# A nanobody against a Thalassobaculum receiver domain

A protein surface that mixes oily and charged side chains poses a chemical problem: a binder has to cover the nonpolar patches without stranding a charge away from water or a partner. The site studied here is such a surface, on a response regulator receiver domain-containing protein from Thalassobaculum. All structures and binding outcomes below come from prediction, and none has been measured.

Target sequence, possibly one domain of the protein: MTKICLVEDDPDLRENLAVVLGRADYDVRTASNGVHAIPMLLDWRPDMVVCDMLMPDGEGFEVLRSVQSTLPDTSFVMMSGAIGEVADVLEAARLLGADAILRKPFTPDELLETLARLRNQARTAVNVSAT

Starting nanobody (VHH): EVQLVESGGGLVQAGGSLRLSCAASGSISNAFLAGWYRQAPGKQRVVVASITSGGFTGYSNSVKGRFTISRDNAKNTVYLQMNSLKPEDTAVYYCWLYFSVESHYWGQGTQVTVSS

Folding the sequences together gives this model.
Amino acid sequence: MTKICLVEDDPDLRENLAVVLGRADYDVRTASNGVHAIPMLLDWRPDMVVCDMLMPDGEGFEVLRSVQSTLPDTSFVMMSGAIGEVADVLEAARLLGADAILRKPFTPDELLETLARLRNQARTAVNVSAT
Amino acid sequence: EVQLVESGGGLVQAGGSLRLSCAASGSISNAFLAGWYRQAPGKQRVVVASITSGGFTGYSNSVKGRFTISRDNAKNTVYLQMNSLKPEDTAVYYCWLYFSVESHYWGQGTQVTVSS
Repeated sequence: MTKICLVEDDPDLRENLAVVLGRADYDVRTASNGVHAIPMLLDWRPDMVVCDMLMPDGEGFEVLRSVQSTLPDTSFVMMSGAIGEVADVLEAARLLGADAILRKPFTPDELLETLARLRNQARTAVNVSAT
Repeated sequence: EVQLVESGGGLVQAGGSLRLSCAASGSISNAFLAGWYRQAPGKQRVVVASITSGGFTGYSNSVKGRFTISRDNAKNTVYLQMNSLKPEDTAVYYCWLYFSVESHYWGQGTQVTVSS
């Protein structure tokens, strides 16, 4: 099944999102910070990463950097909790290679729709390459 | 509070180069992001380049391969090297620093005009 690394420092949100993803038949592993996430990414090589932007010391961008440099086939979804003033940060995250942004608060359906879209895009790219 | 002053704009022929500088009045070492945005006449301001505190860079498709963002934390300065300039690059260019939701700053902008 599609492997997802979920990086979120809020333990309640992390657990709730992991349940949502597990019920949708994703293979989910979680990390509470970038220090734990980055080794997991390198070893487990997930298909997708869902990562909180607003972790301390810009850790969300360091996770993104690791994915961009070592996991070219992995899709990256950045979660954002700030409203309004975060628009400029979201634009910067897209330039750094984030494939999608989820603005908090979001519903379980919004999360799952975003992941399904990215999974379909990855399948289309693989099929073209295989021909 | 940090003040940002852009410099290096001006009039240049298509195909030419400019280097923009953004001098900060205080330390930029703790800025998680820095970026260059531009606003063409009648259009919204959009990001063209960004750089993290760790030196990870990103570029819009319209400038990728032509523009290079860099930062010098010792000089509290962010740069944008602009090569192979096109008339479509004509805009006011703004420097931006992000420390947190409550602590992010814009410069006043510098005009770049590219003649055909």

Numbering runs sequentially along each chain and follows no antibody scheme. In the starting model, CDR2 of the binder lies against the target's F61, L64, R65, Q68, A92 and L96, while CDR3 and the framework gather around the target's D88 and V89. Each step makes one or two binder mutations in the incumbent, the best design so far, and is judged against it.

## CDR2 and the helical face

Step 1 makes G55L in CDR2, where the glycine has no lasting contact with the target. The variant is a better predicted binder and becomes the incumbent. The leucine only grazes the target's R65, which hardly explains the gain; an effect on the loop's shape is possible.

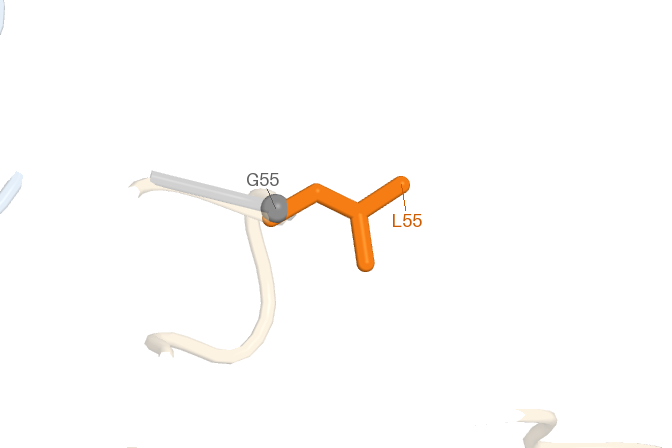
G55L, with no target residue near enough to draw; in the close-ups, old side chains are gray, new ones orange and target residues blue. Here and below, any dashes link polar atoms that lie close in one sampled model; only those that persist from model to model count as bonds in the text.

Step 2 combines S50Y and G58W in CDR2. S50 rests against the target's A92, and G58 skims its L95 and L96. Computed binding goes down sharply, and the pair is dropped. The model cannot place the variant reliably. Both positions probably leave little room for a large ring, though either mutation could be responsible.

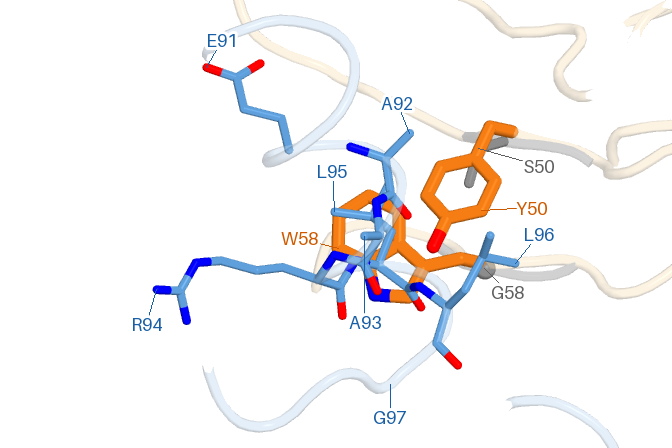
S50Y and G58W overlaid on the incumbent's pose, with target residues E91 through G97.

## CDR1, CDR3 and the target's loops

Step 3 pairs F32E in CDR1 with V101I in CDR3. F32 lies against the target's D57 and G58, while V101 lightly touches its L54, A82 and E85. Predicted affinity is essentially unchanged, so the incumbent stays. E32 hydrogen-bonds to the backbone of the target's G58, and I101 meets the target's I83. Either both positions are tolerant or the effects cancel.

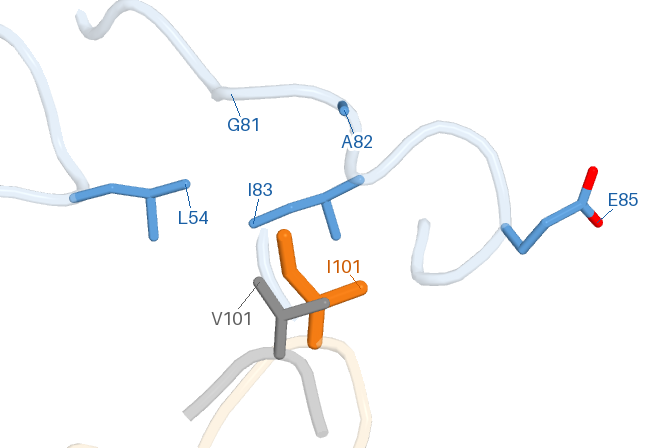
V101I beside the target's L54, G81, A82, I83 and E85.

Step 4 tests H104V, at a CDR3 histidine that makes no consistent target contact. Computed binding goes up, and the mutation is carried forward. V104 just brushes the target's G84 and V86, but contacts shift elsewhere. The binder's R45 gains a salt bridge to the target's D88, its V47 also meets D88, and its L33 sits against V89. Meanwhile the binder's Y37 loses its hydrogen bond to the D88 backbone, and W106 its packing against that residue. The benefit may come from this resettling more than from the valine's own contacts.

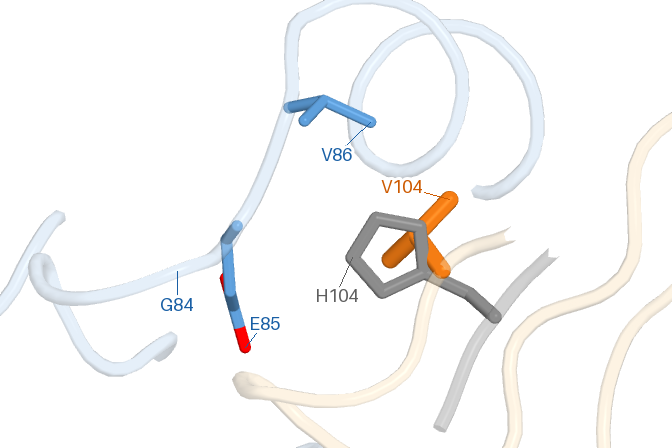
H104V near the target's G84, E85 and V86.

In step 5, L33R replaces a CDR1 leucine nestled among the target's F61, V89 and A92. The result is a much poorer predicted binder, with no trustworthy bound arrangement, and is discarded. Arginine probably brings a long, charged side chain into a nonpolar patch that offers it no partner.

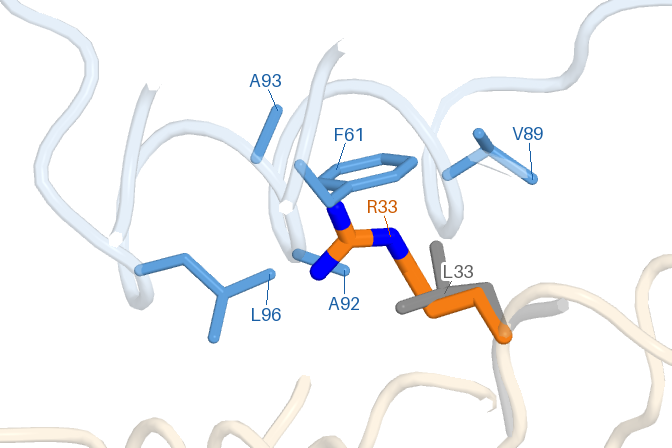
L33R overlaid on the incumbent's pose, among the target's F61, V89, A92, A93 and L96.

## CDR2 between E59 and L96

Step 6 makes S50R and G54M. S50 faces the target's A92, and the backbone of G54 hydrogen-bonds to the target's R65. Predicted affinity is far lower, and neither mutation is kept. The model finds no convincing placement. Crowding at position 50 would fit step 2 as well, but losing the glycine's backbone freedom could also be to blame.

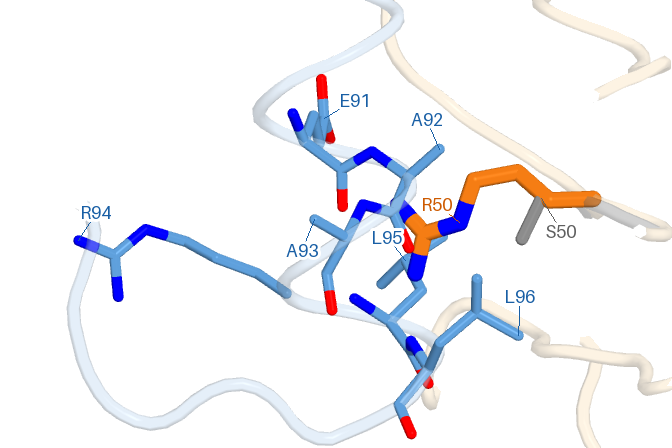
S50R overlaid on the incumbent's pose, with target residues E91 through L96.

Step 7 tries G54R with F56K. Next to the G54 hydrogen bond to the target's R65, the binder's F56 spreads over the target's L64, R65, Q68 and L96. Computed binding goes down steeply, so the incumbent stands. With the binding geometry uncertain, the reason can only be inferred: both new positive charges would lie near R65, and lysine is a poor substitute for a ring against leucines.

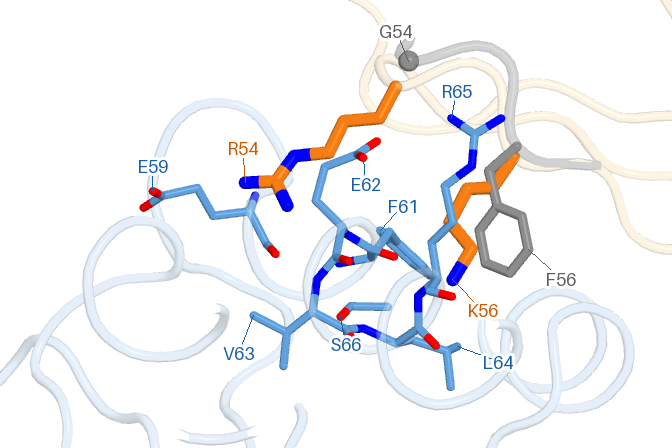
F56K and G54R overlaid on the incumbent's pose, with the target's E59 and F61 through S66.

Step 8 joins L55I and F56Y. L55 grazes the target's R65, and F56 covers its L64, R65, Q68 and L96. This variant is a far poorer predicted binder and is set aside. I55 makes no persistent contact. Y56 leaves L64, stays against the others and hydrogen-bonds to the L96 backbone, while the binder's G54 loses its bond to R65. The loop may have shifted, but this step alone cannot say which mutation moves it.

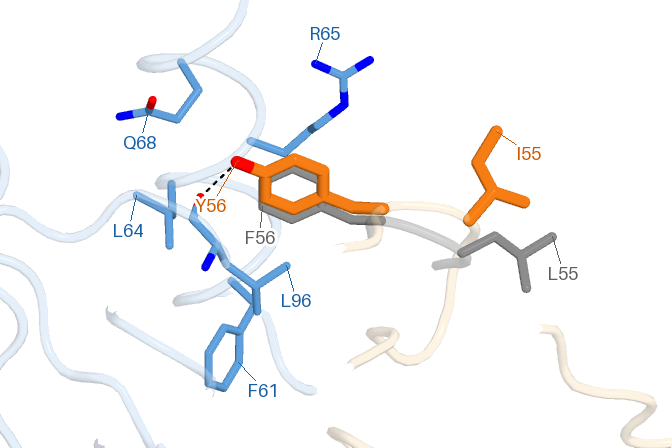
F56Y and L55I near the target's F61, L64, R65, Q68 and L96.

Step 9 is Y59F, which removes the hydroxyl from a binder tyrosine in light contact with the target's L95. Computed binding holds level, and the incumbent keeps Y59. Phenylalanine makes the same glancing contact, so the hydroxyl appears to contribute little.

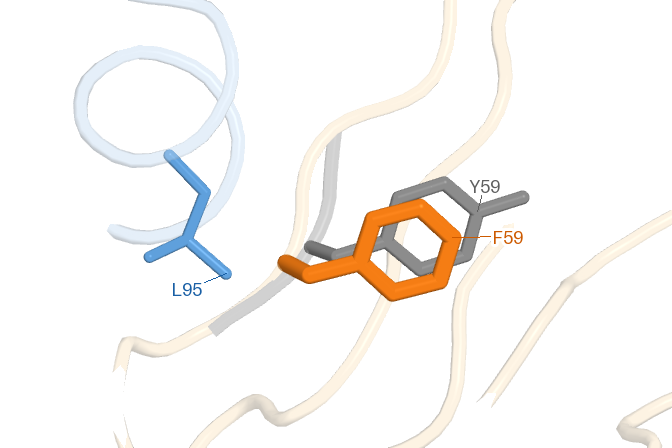
Y59F next to the target's L95.

Step 10 makes F56Y alone, again at the ring covering the target's L64, R65, Q68 and L96. Predicted affinity shows no real change, and F56 is retained. Tyrosine stays against R65 and L96 and bonds to the L96 backbone, perhaps offsetting the lost contact with L64 and Q68. The drop in step 8 therefore points to L55I, alone or in combination with the tyrosine. Isoleucine branches close to the backbone, which may suit this loop less well than leucine.

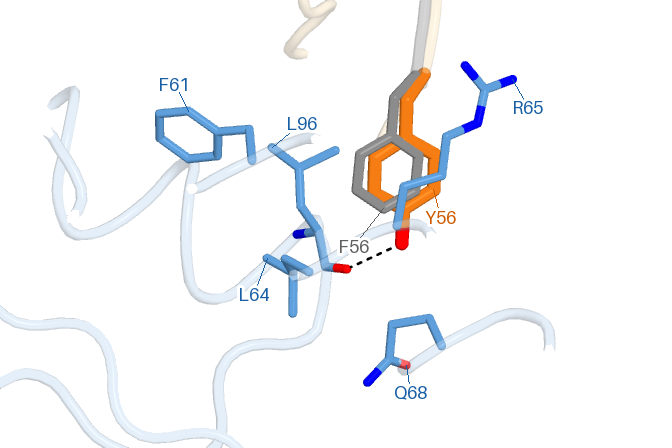
F56Y with the target's F61, L64, R65, Q68 and L96.

Step 11 combines S50A, at the serine facing the target's A92, with S53R, at a serine with no regular target contact. Predicted affinity is higher, and both mutations enter the incumbent. A50 keeps the contact with A92, and R53 forms a salt bridge with the target's E59. The binder's F32 trades the target's G58 for L54 and E59, its Y98 gains M53, and its L33 loses A92. The new ion pair and the better match of alanine to a small nonpolar neighbor are both plausible causes, and neither is tested separately.

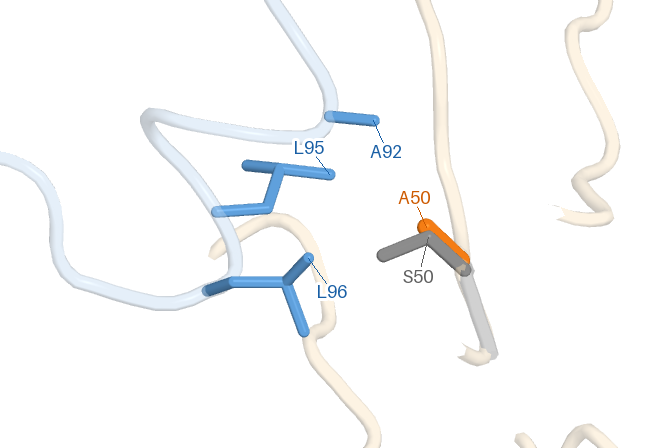
S50A facing the target's A92, L95 and L96.

Step 12 introduces Y59R at the tyrosine that skims the target's L95. Computed binding goes down, and the mutation is rejected. Arginine still brushes L95 and gains no salt bridge, while the binder's Y98 loses the target's M53. Since phenylalanine is tolerated here, a ring may help support the binder's surface, though the contacts give no clear explanation.

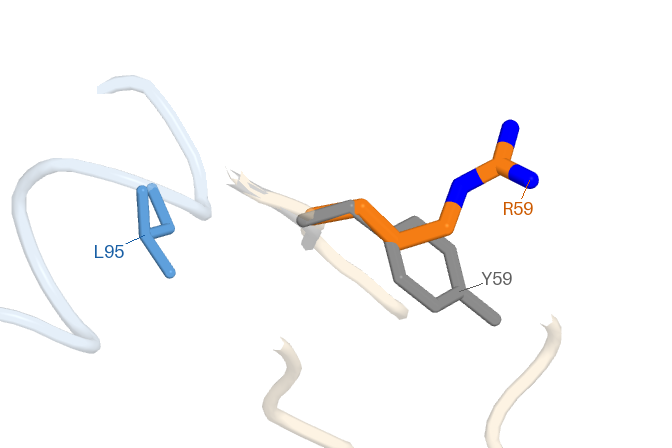
Y59R beside the target's L95.

Step 13 pairs G54D with F56M, changing the glycine bonded to the target's R65 and the ring over its L64, R65, Q68 and L96. The variant is a much poorer predicted binder and goes no further. D54 forms a salt bridge with R65 in place of the backbone bond, and M56 keeps all of the ring's partners but Q68. Farther off, the binder's W106 loses its contact with the target's V86 and its hydrogen bond to D88. An attractive charge pair evidently need not make up for altering a loop's glycine and its neighboring ring.

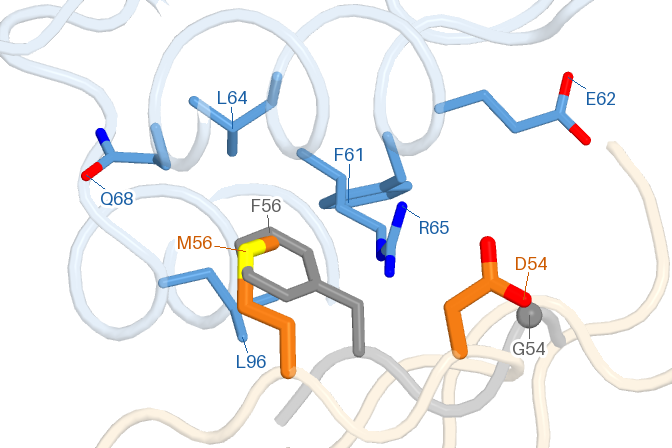
F56M and G54D with the target's F61, E62, L64, R65, Q68 and L96.

Step 14 tests G58D alone, where the binder's glycine passes close to the target's L95 and L96. Predicted affinity is drastically lower, and G58 stays. No dependable complex emerges. Aspartate would press a charge against leucines; together with step 2, this suggests there is little room for a side chain here.

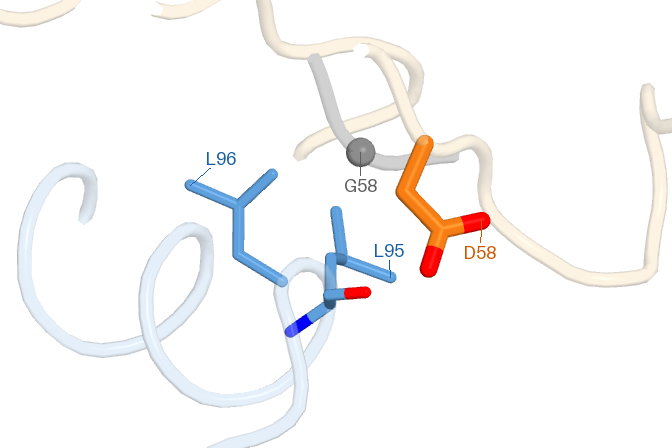
G58D near the target's L95 and L96.

## The nonpolar contacts around F61 and V89

Step 15 makes L33G and Y59F. In the incumbent, L33 lies against the target's F61 and Y59 skims L95. Computed binding goes down by a wide margin, and the pair is dropped. G33 has no sustained contact, while F59 still brushes L95. The binder's V47 loses the target's E91, and its W96 and W106 lose their interactions with D88. Because Y59F was neutral in an earlier incumbent, L33G is the likelier cause, probably by leaving a hole in the nonpolar center.

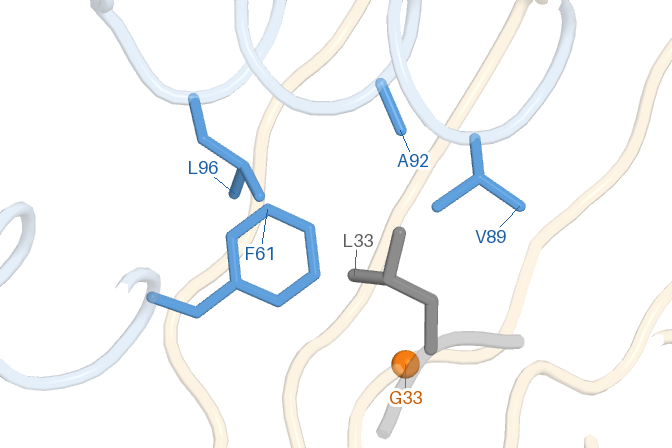
L33G among the target's F61, V89, A92 and L96.

Step 16 couples F56A with T57R. F56 covers the target's L64, R65, Q68 and L96, and T57 just reaches L96. The result is a poorer predicted binder, so the incumbent remains. A56 holds only R65, and R57 merely grazes L96. The binder's R53 loses its salt bridge to E59, and W106 its hydrogen bond to D88. Uncovering the leucines is a likely cost, although T57R may contribute. The loss is milder than in step 13, which hints that G54D does harm there.

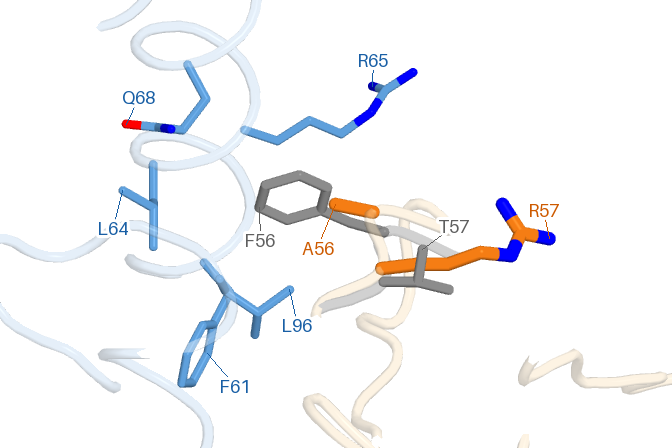
F56A and T57R with the target's F61, L64, R65, Q68 and L96.

Step 17 combines F32S and F56D. F32 rests on the target's L54 and E59, and F56 on its L64, R65, Q68 and L96. Predicted affinity is much lower, and both rings are retained. S32 hydrogen-bonds to E59, while D56 touches only R65, without a salt bridge. The binder's Y98 gains the target's F61, but its T52 loses F61, G54 loses its bond to R65, and W96 loses D88. A charge beside the target's leucines is the stronger suspect, given that a polar residue at 32 was tolerated in step 3, but the mutations are not separated.

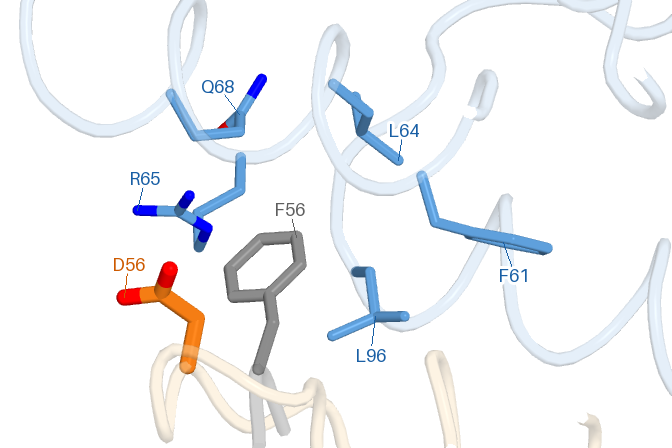
F56D facing the target's F61, L64, R65, Q68 and L96.

Step 18 makes Y98L in CDR3, where the tyrosine contacts the target's M53, L54 and V89. Computed binding stays roughly where it was, and Y98 is kept. Leucine holds V89 and exchanges M53 and L54 for I83, which the binder's V104 now also reaches. One set of nonpolar contacts seems able to stand in for another.

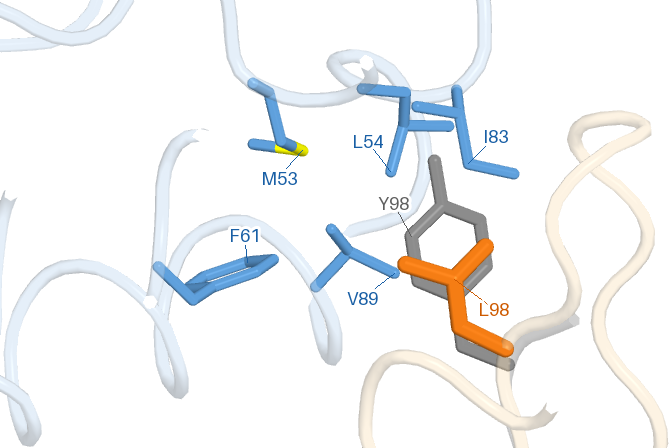
Y98L among the target's M53, L54, F61, I83 and V89.

## The whole interface

The best design is the incumbent from step 11, carrying S50A, S53R, G55L and H104V. It is a far better predicted binder than the starting nanobody, and its interface is modelled with confidence.

Final sequence: EVQLVESGGGLVQAGGSLRLSCAASGSISNAFLAGWYRQAPGKQRVVVAAITRGLFTGYSNSVKGRFTISRDNAKNTVYLQMNSLKPEDTAVYYCWLYFSVESVYWGQGTQVTVSS

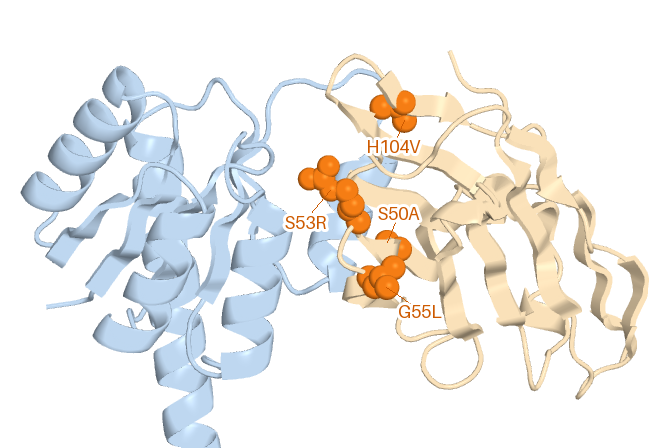
The final complex, with the target pale blue, the binder pale orange and side chains that differ from the start as orange spheres.

## What the target wants

The predictions favor nonpolar cover for the target's helical face. On the binder, that means leucine at 33 against F61, T52 against F61 and L96, and an aromatic ring, phenylalanine or tyrosine, at 56 near R65 and L96. They favor a small residue at 50, opposite A92, and glycine at 54 and 58. Leucine at 55 and valine at 104 each raise computed binding despite little direct contact.

Charges are favored where they meet a partner around this nonpolar center: the binder's R53 with the target's E59, and its framework R45 with D88. The binder's Y37, V47, W96 and W106 also surround D88. Position 98 accepts tyrosine or leucine against V89, position 59 accepts either ring tried, and 32 and 101 appear to have some latitude.

The predictions argue against bulk at 50 or 58, charge at 33, 56, 58 or 59, and stripping the side chain from 33 or 56. Replacing G54 or putting isoleucine at 55 also looks risky, though these, like several of the other warnings, rest on paired mutations. A new salt bridge or hydrogen bond does not by itself ensure higher predicted affinity, especially when the surrounding packing is lost.